An arginine on one strand of the synthetic protein OR494 lies where the heavy and light chains of an antibody Fv both reach the target. Other strands and a few loops bearing aspartate and glycine surround it. All structures and outcomes here are computed predictions, and real binding may differ.

Target sequence: MEMDIRFRGDDLEALLKAAIEMIKQALKFGATITLSLDGNDLEIRITGVPEQVRKELAKEAERLAKEFGITVTRTIRGSWSLEHHHHHH

Starting Fv: VH: EVQLVESGGGLVQPGGSLRLSCAASEFTISKRQMSWVRQAPGKGLEWVSVIKLLSITRYADSVKGRFTISRDNSKNTLYLQMNSLRAEDTGVYYCARYYNVYIDYWGQGTLVTVSS VL: DIQMTQSPSSLSASVGDRVTITCQASQDIQKILNWYQQKPGKAPKLLIFDATSLHTGVPSRFSASGSGTDFTFTISSLQPEDIATYYCHQNFDYLQTFGQGTRLEIK

The predicted pose of the binder on its target:
Amino acid sequence: MEMDIRFRGDDLEALLKAAIEMIKQALKFGATITLSLDGNDLEIRITGVPEQVRKELAKEAERLAKEFGITVTRTIRGSWSLEHHHHHH
Amino acid sequence: EVQLVESGGGLVQPGGSLRLSCAASEFTISKRQMSWVRQAPGKGLEWVSVIKLLSITRYADSVKGRFTISRDNSKNTLYLQMNSLRAEDTGVYYCARYYNVYIDYWGQGTLVTVSS
Amino acid sequence: DIQMTQSPSSLSASVGDRVTITCQASQDIQKILNWYQQKPGKAPKLLIFDATSLHTGVPSRFSASGSGTDFTFTISSLQPEDIATYYCHQNFDYLQTFGQGTRLEIK
Repeated sequence: MEMDIRFRGDDLEALLKAAIEMIKQALKFGATITLSLDGNDLEIRITGVPEQVRKELAKEAERLAKEFGITVTRTIRGSWSLEHHHHHH
Repeated sequence: EVQLVESGGGLVQPGGSLRLSCAASEFTISKRQMSWVRQAPGKGLEWVSVIKLLSITRYADSVKGRFTISRDNSKNTLYLQMNSLRAEDTGVYYCARYYNVYIDYWGQGTLVTVSS
Repeated sequence: DIQMTQSPSSLSASVGDRVTITCQASQDIQKILNWYQQKPGKAPKLLIFDATSLHTGVPSRFSASGSGTDFTFTISSLQPEDIATYYCHQNFDYLQTFGQGTRLEIK
């Protein structure tokens, strides 16, 4: 199971600080993490965590976005259904 | 106060070229996302191009390969180089500044007319 | 590309009327939807960002709601100065799009 968190903003330092805090939280749960930066978009792909942990990480991402004055979006992808092949990043 | 002043519009024949400029004041253009948004006469708004942090650029399919967005940080100025112009490129071109994911300030626009 | 379907395309209403404009996105864009006002002969200006948040200085008669694919913009009591065209705007993906616009006129 995986989720993508995208932080978007005008301040690179704010994006990186938010990402560091997300990484710290995700690693507490033994997650695998991939980062990419595309201009104003910092994407964090998190895998290897159950649904309840994903919900908590989503709440943390929203809190961090508010704290640092940036925007957050999320995508959750799974392999539990036939519709899995329709969700792709 | 934030100001965006577009210039360089005019009348051009199909297949021609123009370079639009947008002079920015009261902020550093290299620290913000900037776009060009156009509006054909009597029509709606159409996003054309964005330049993001680290000079990452994106283009609408309708202009990709023909238009180039850029900026000169020493002049605090945004540019749109428009090549191979077509009649459907006619419109008012706005310079736009972002905050995060929304446009918080628009310039007054400059008119581009592509006509024989 | 994410398509934005805005309706109605034009609307006539009287001063004091409640006006409602909708946008529908072709896919889930969460709350990454903004509303702009363009008065005749002028540049657009921001009214609402992140689907529901009023920009500084925007009168409280303006409001908006929605998330996902269905978004609504409302003027609670139409004023003469609200004559404009209104646009929704998504910036969820790399390619940004605007709705077709709603031209609002006073009867």

That arginine is Arg8. Target residues carry no prefix, while antibody residues are marked H: for the heavy chain or L: for the light, numbered sequentially along each chain. Each mutant is made from, and compared with, the baseline, meaning the best design so far.

Problem: Is the target predicted to be bound less tightly after changing L: aspartate 50 to asparagine?

Solution: No, about equally tightly. This CDR-L2 position makes no lasting contact with the target as either residue, so removing its charge seems to matter little. The starting design remains the baseline.

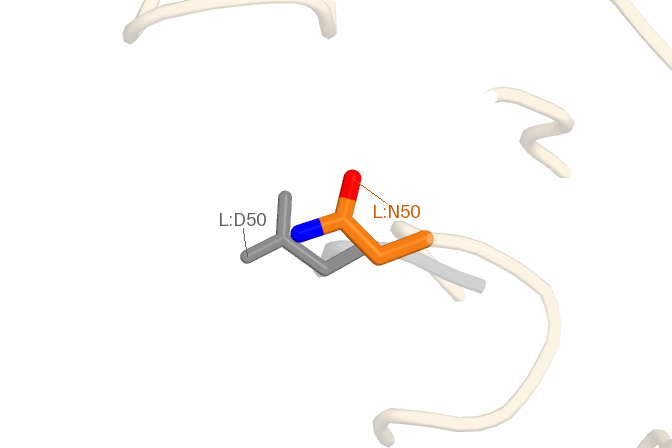
L: aspartate 50 to asparagine, with no target residue near enough to draw; close-ups show the old side chain in gray, the new in orange and target residues in blue. The close-ups each come from a single predicted structure, whose polar contacts are dashed; a bond that most other predictions lack is treated as absent in the text.

Problem: With H: arginine 32 to glutamine and L: phenylalanine 92 to leucine, is binding tightened or loosened?

Solution: Loosened, by the look of the prediction. In the baseline, H:Arg32 of CDR-H1 only grazes Asp10, while L:Phe92 of CDR-L3 rests on Thr73 and makes backbone hydrogen bonds to Arg6 and Arg8. The mutant has no reliable modelled pose. Losing either the positive charge or the aromatic ring could be responsible, and neither edit is kept.

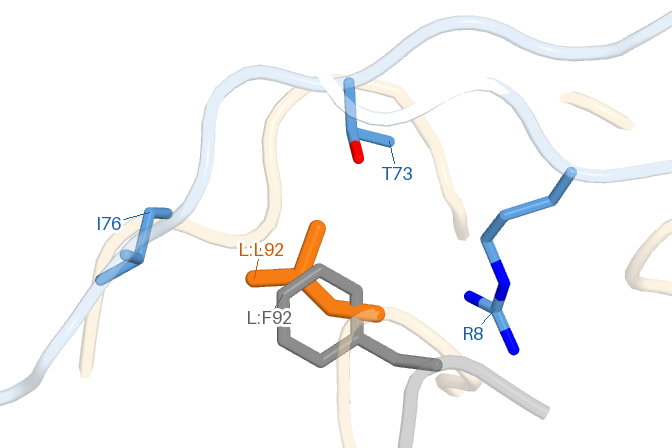
L: phenylalanine 92 to leucine, with target Arg8, Thr73 and Ile76.

Problem: What is the expected affinity change for the mutant with H: arginine 32 to lysine and L: tyrosine 94 to lysine?

Solution: A predicted increase. H:Lys32 forms a salt bridge with Asp10, which the arginine hardly reached. Position 94 in CDR-L3 has no steady contact before or after, and H:Ile56 loses its packing on Asp38. The salt bridge is the likeliest explanation, though this mutant cannot separate the edits. Both enter the baseline.

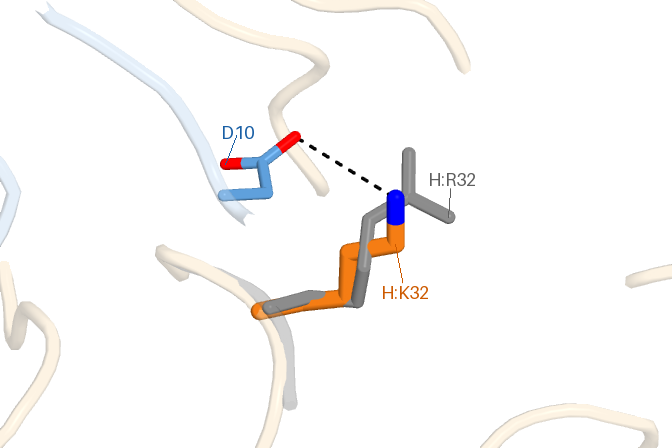
H: arginine 32 to lysine, with target Asp10.

Problem: Does changing H: asparagine 100 to tryptophan and L: glutamine 30 to glutamate make the antibody bind better?

Solution: No, it is predicted to bind far worse. H:Asn100 of CDR-H3 had hydrogen bonded to Asp10 through its own backbone and also to the backbone of Gly69. L:Gln30 of CDR-L1 had lain against Thr73 and bonded to the backbone of Arg74. No dependable pose remains. Tryptophan may be too bulky, and glutamate cannot donate a hydrogen bond as glutamine does, but the blame cannot be divided. The baseline stands.

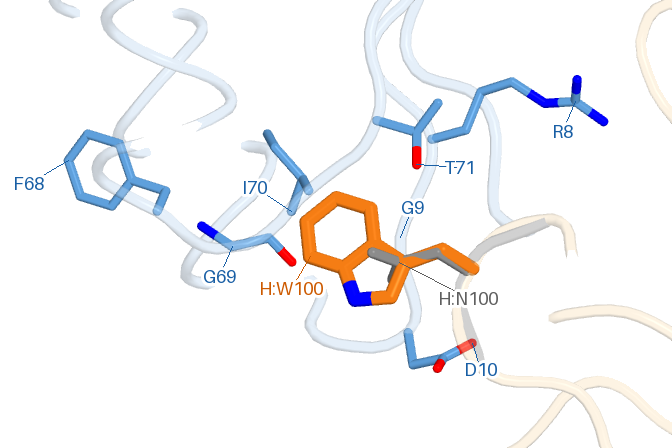
H: asparagine 100 to tryptophan, overlaid on the earlier pose, with target Arg8, Asp10, Gly69 and Thr71.

Problem: Is the target predicted to be bound less tightly after changing H: asparagine 100 to phenylalanine and L: phenylalanine 92 to histidine?

Solution: Yes, far less tightly. The first edit removes the amide that bonds to the Gly69 backbone. The second puts a smaller, more polar ring where L:Phe92 packed on Thr73 and made a backbone bond to Arg6. The complex cannot be modelled with confidence, so the new contacts are unknown. Both edits are dropped.

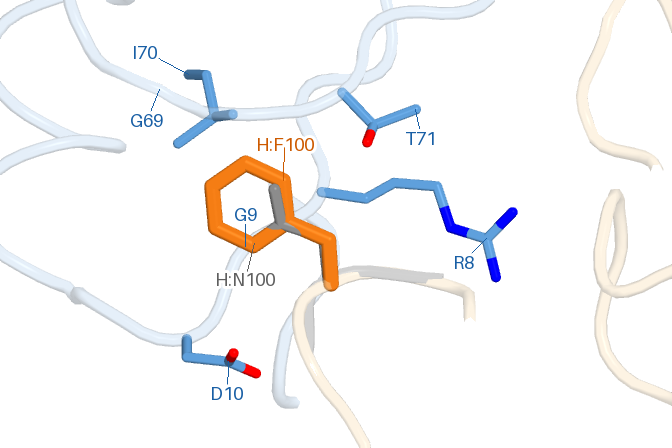
H: asparagine 100 to phenylalanine, overlaid on the earlier pose, with target Asp10, Gly69, Ile70 and Thr71.

Problem: With H: isoleucine 56 to serine and L: isoleucine 32 to leucine, is binding tightened or loosened?

Solution: Seemingly neither, as modelled. In CDR-H2, H:Ser56 trades packing on Gly39 for a hydrogen bond to Asp38. In CDR-L1, L:Leu32 keeps the contact with Thr73 and also reaches Thr71. Elsewhere H:Asn100 settles against Gly9, while H:Gln33 loses a hydrogen bond to Asp10. The gains and losses may cancel, and the baseline is unchanged.

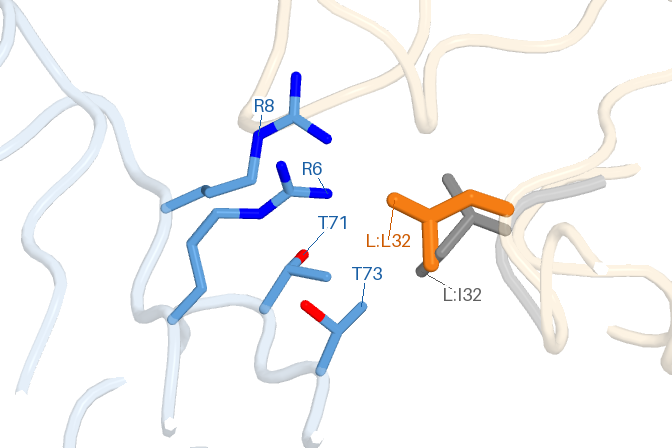
L: isoleucine 32 to leucine, with target Arg6, Arg8, Thr71 and Thr73.

Problem: What is the expected affinity change for the mutant with H: leucine 53 to isoleucine?

Solution: A large predicted decrease. H:Leu53 of CDR-H2 nestles against the loop residues Gly39 and Asn40, and its backbone bonds to Asn40. Isoleucine is equally large and hydrophobic, yet yields no trustworthy pose. Its branch next to the backbone may spoil a close fit. Leucine stays.

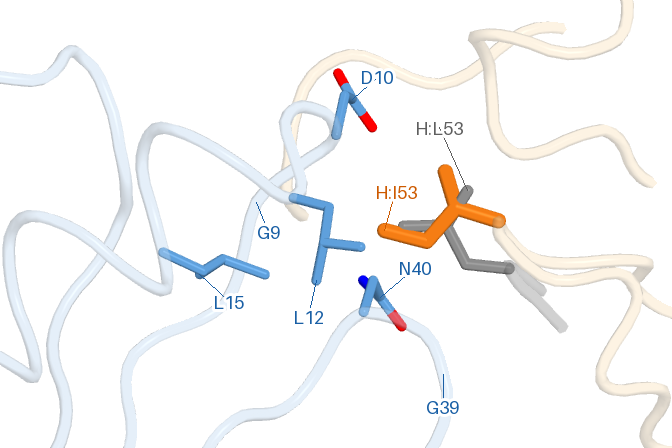
H: leucine 53 to isoleucine, with target Asp10, Leu12, Gly39 and Asn40.

Problem: Does changing H: leucine 53 to phenylalanine make the antibody bind better?

Solution: No, predicted binding is much worse. Leucine's fit against Gly39 and Asn40 again gives way to an uncertain pose. Phenylalanine branches at the same carbon as leucine but is larger and flat, which suggests that the spot selects for overall shape and that hydrophobicity is not enough. The edit is discarded.

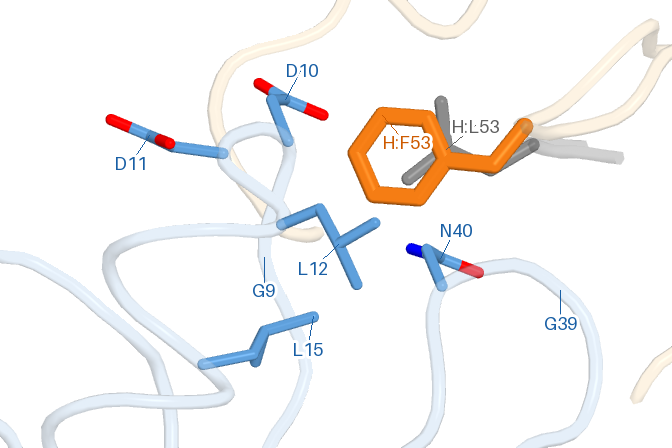
H: leucine 53 to phenylalanine, with target Asp10, Leu12, Gly39 and Asn40.

Problem: Is the target predicted to be bound less tightly after changing H: asparagine 100 to phenylalanine on its own?

Solution: Yes, far less tightly. This edit is enough to unsettle the modelled pose, even with L:Phe92 intact. Asparagine sits between Asp10 and Gly69, where a small amide can pair with exposed backbone. A phenyl ring offers no such bond and probably crowds the site. Asparagine is retained.

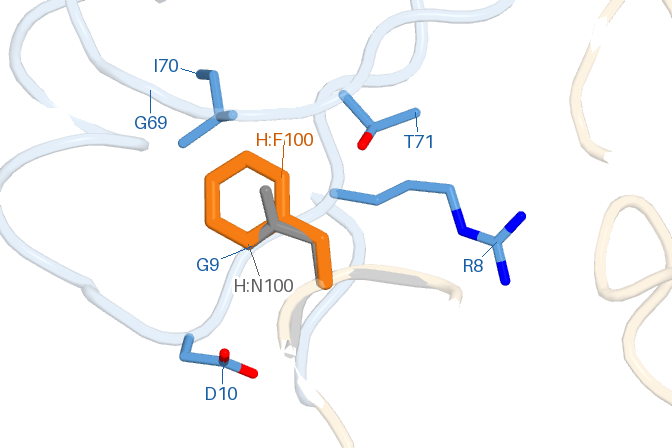
H: asparagine 100 to phenylalanine as a lone edit, overlaid on the earlier pose, with target Gly9, Asp10, Gly69 and Thr71.

Problem: With H: arginine 58 to aspartate, is binding tightened or loosened?

Solution: Tightened, going by the prediction. H:Arg58 of CDR-H2 had a salt bridge with Asp38, and H:Asp58 makes no stable target contact. However, L:Lys94 now bridges to Asp38, and L:Gln30 gains packing on Arg74. Plausibly the arginine competed with the lysine, and removing it lets the light chain sit better. This mutant becomes the baseline.

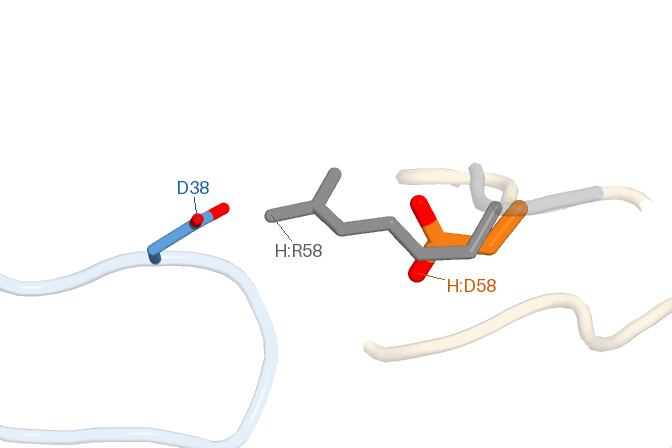
H: arginine 58 to aspartate, with target Asp38.

Problem: What is the expected affinity change for the mutant with L: isoleucine 32 to tyrosine?

Solution: A steep predicted decrease. L:Ile32 packs against Thr73 on a target strand, whereas tyrosine leaves the antibody without a credible placement. The space there is probably too shallow for a long aromatic side chain. The edit is not carried forward.

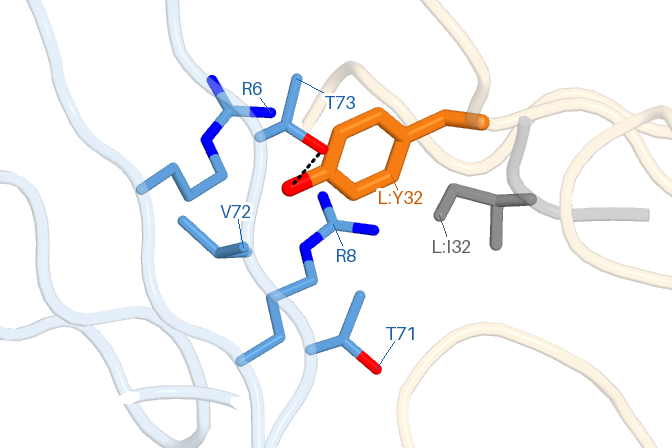
L: isoleucine 32 to tyrosine, with target Arg6, Arg8, Thr71 and Thr73.

Problem: Does changing L: asparagine 91 to histidine make the antibody bind better?

Solution: No, it is expected to bind much worse. L:Asn91 of CDR-L3 holds Arg8 through both backbone and side-chain hydrogen bonds, and with histidine no convincing pose emerges. An amide oxygen suits arginine's hydrogen bond donors, and a bulkier ring may be unable to copy that geometry. The baseline holds.

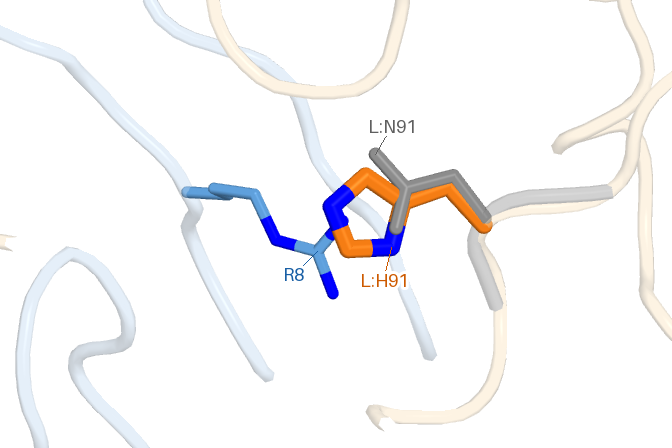
L: asparagine 91 to histidine, overlaid on the earlier pose, with target Arg8.

Problem: Is the target predicted to be bound less tightly after changing H: leucine 53 to proline and H: tyrosine 99 to aspartate?

Solution: Yes, far less tightly, and the pose is unresolved. Proline lacks a backbone NH and constrains the loop, which could disrupt leucine's bond to Asn40 along with its packing. Aspartate is probably too short to replace the bond from H:Tyr99 in CDR-H3 to the Gly69 backbone. Either might suffice, and neither is kept.

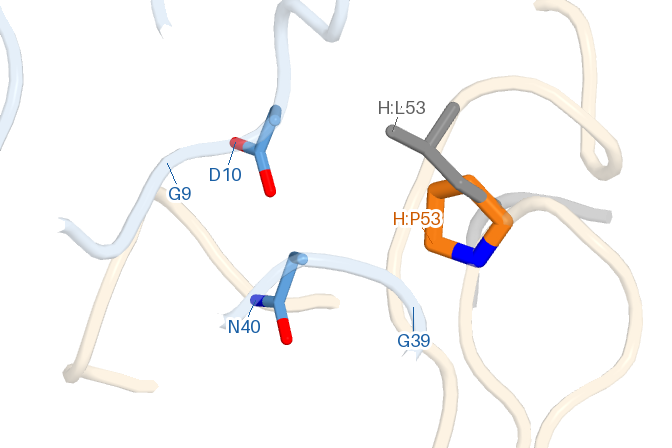
H: leucine 53 to proline, with target Gly9, Asp10, Gly39 and Asn40.

Problem: With H: lysine 32 to arginine, is binding tightened or loosened?

Solution: Greatly loosened, by the look of the model. The salt bridge with Asp10 fades to a glancing touch. H:Leu53 gains packing on Asp10 and L:Phe92 a backbone bond to Arg8, but L:Asn91 loses its side-chain bond to Arg8, L:Gln30 its bond to the Thr75 backbone, and L:Phe92 its packing on Arg74. This lone reversal supports crediting H:Lys32 in the earlier gain and suggests that charge alone is insufficient. Lysine stays.

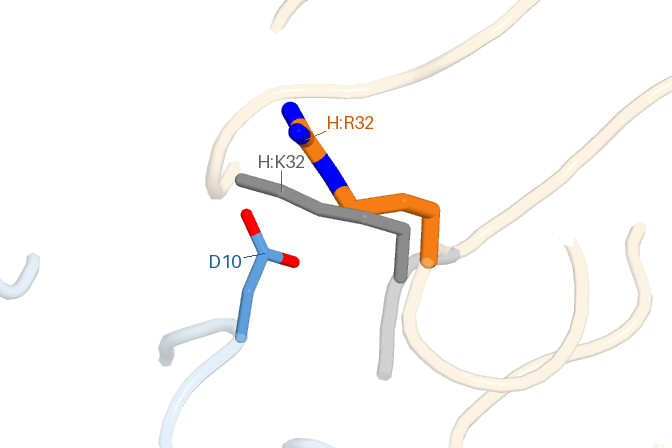
H: lysine 32 to arginine, with target Asp10.

Problem: What is the expected affinity change for the mutant with H: isoleucine 56 to leucine?

Solution: A predicted decrease. Leucine keeps isoleucine's packing on Gly39 and adds Asp38, while L:Phe92 gains a backbone bond to Arg8 and packing on Thr73. These added contacts do not explain the decline. Isoleucine remains in the baseline.

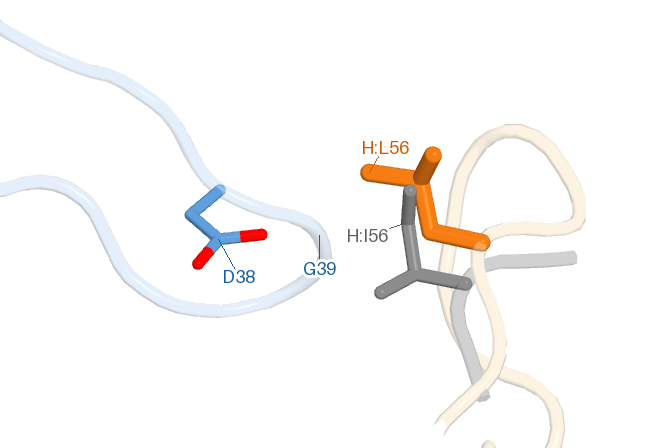
H: isoleucine 56 to leucine, with target Asp38 and Gly39.

Problem: Does changing H: tyrosine 99 to lysine and H: asparagine 100 to glutamate make the antibody bind better?

Solution: No, predicted binding falls sharply. H:Lys99 loses tyrosine's bond to Gly69 and merely brushes Asp10. H:Glu100 keeps its own backbone bond to Asp10 and a bond to Thr71, but gives up asparagine's bonds to the Asp10 and Gly69 backbones and its packing on Ile70 and Thr71. H:Leu53 gains contact with Asp10, yet the H:Lys32 salt bridge and the packing of H:Val101 on Thr71 disappear. Together the edits seem to unravel the network around CDR-H3, and both are dropped.

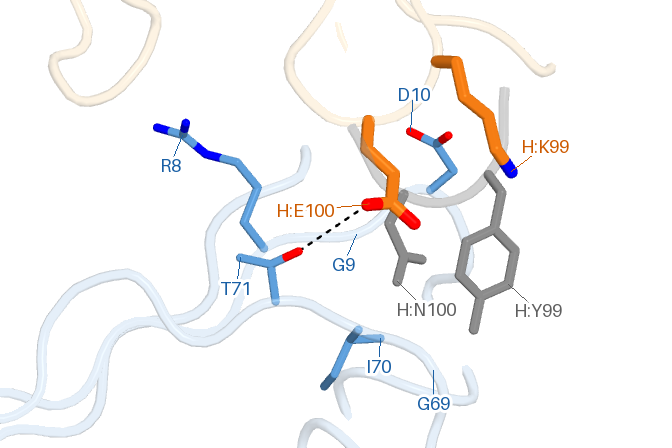
H: tyrosine 99 to lysine and H: asparagine 100 to glutamate, with target Asp10, Gly69, Ile70 and Thr71.

Problem: Is the target predicted to be bound less tightly after changing L: isoleucine 32 to valine?

Solution: No, more tightly. Valine packs on Thr73 just as isoleucine does, so the contacts leave the gain unexplained. A slightly smaller side chain may fit the strand more comfortably, which would agree with tyrosine's poor result. The edit joins the baseline.

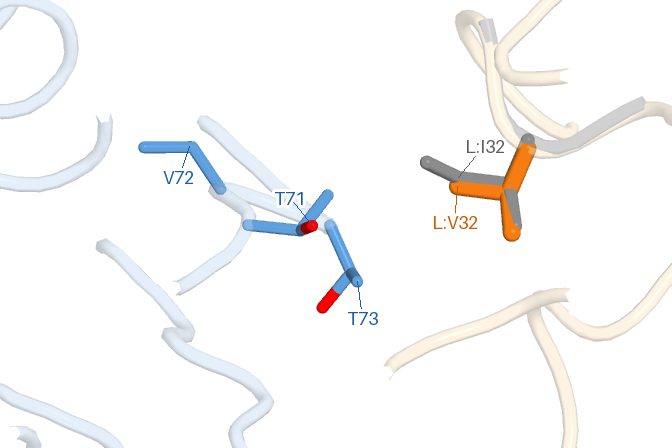
L: isoleucine 32 to valine, with target Thr71, Val72 and Thr73.

This mutant is the best design overall and is predicted to bind far better than the start, with a confidently modelled interface. It carries H: arginine 32 to lysine, H: arginine 58 to aspartate, L: isoleucine 32 to valine and L: tyrosine 94 to lysine.

Final Fv: VH: EVQLVESGGGLVQPGGSLRLSCAASEFTISKKQMSWVRQAPGKGLEWVSVIKLLSITDYADSVKGRFTISRDNSKNTLYLQMNSLRAEDTGVYYCARYYNVYIDYWGQGTLVTVSS VL: DIQMTQSPSSLSASVGDRVTITCQASQDIQKVLNWYQQKPGKAPKLLIFDATSLHTGVPSRFSASGSGTDFTFTISSLQPEDIATYYCHQNFDKLQTFGQGTRLEIK

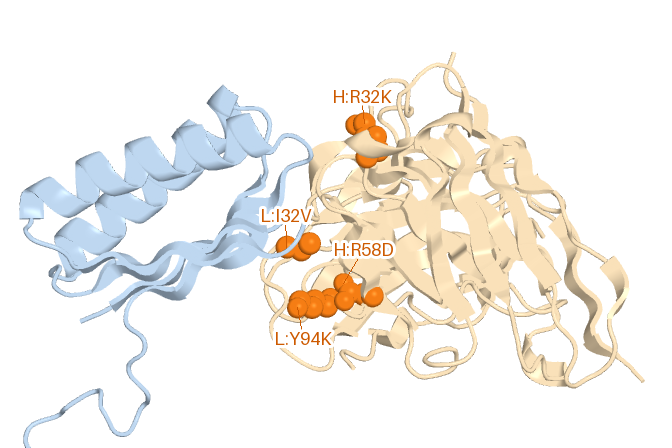
The whole final complex, with the target in pale blue, the antibody in pale orange and side chains that differ from the start as orange spheres.

For this target, the predictions favor lysines facing the acidic residues: H:Lys32 at Asp10, and L:Lys94 at Asp38 with aspartate replacing arginine at H:58. The unedited L:Lys31 also pairs with Glu62. They favor small amides at the centre, with L:Asn91 holding Arg8 and H:Asn100 bonding to Asp10, Gly69 and Thr71. Hydrophobic contacts fare best with particular shapes: H:Leu53 against Gly39 and Asn40, H:Ile56 on Gly39, and a compact L:Val32 on Thr73. H:Tyr99, L:Gln30 and L:Phe92 also contact the target and appear worth keeping, though none is edited alone. The predictions argue against rings at H:53, H:100, L:32 and L:91, and against assuming that a similar residue is a safe substitute, since arginine at H:32, isoleucine at H:53 and leucine at H:56 all lower the expected affinity.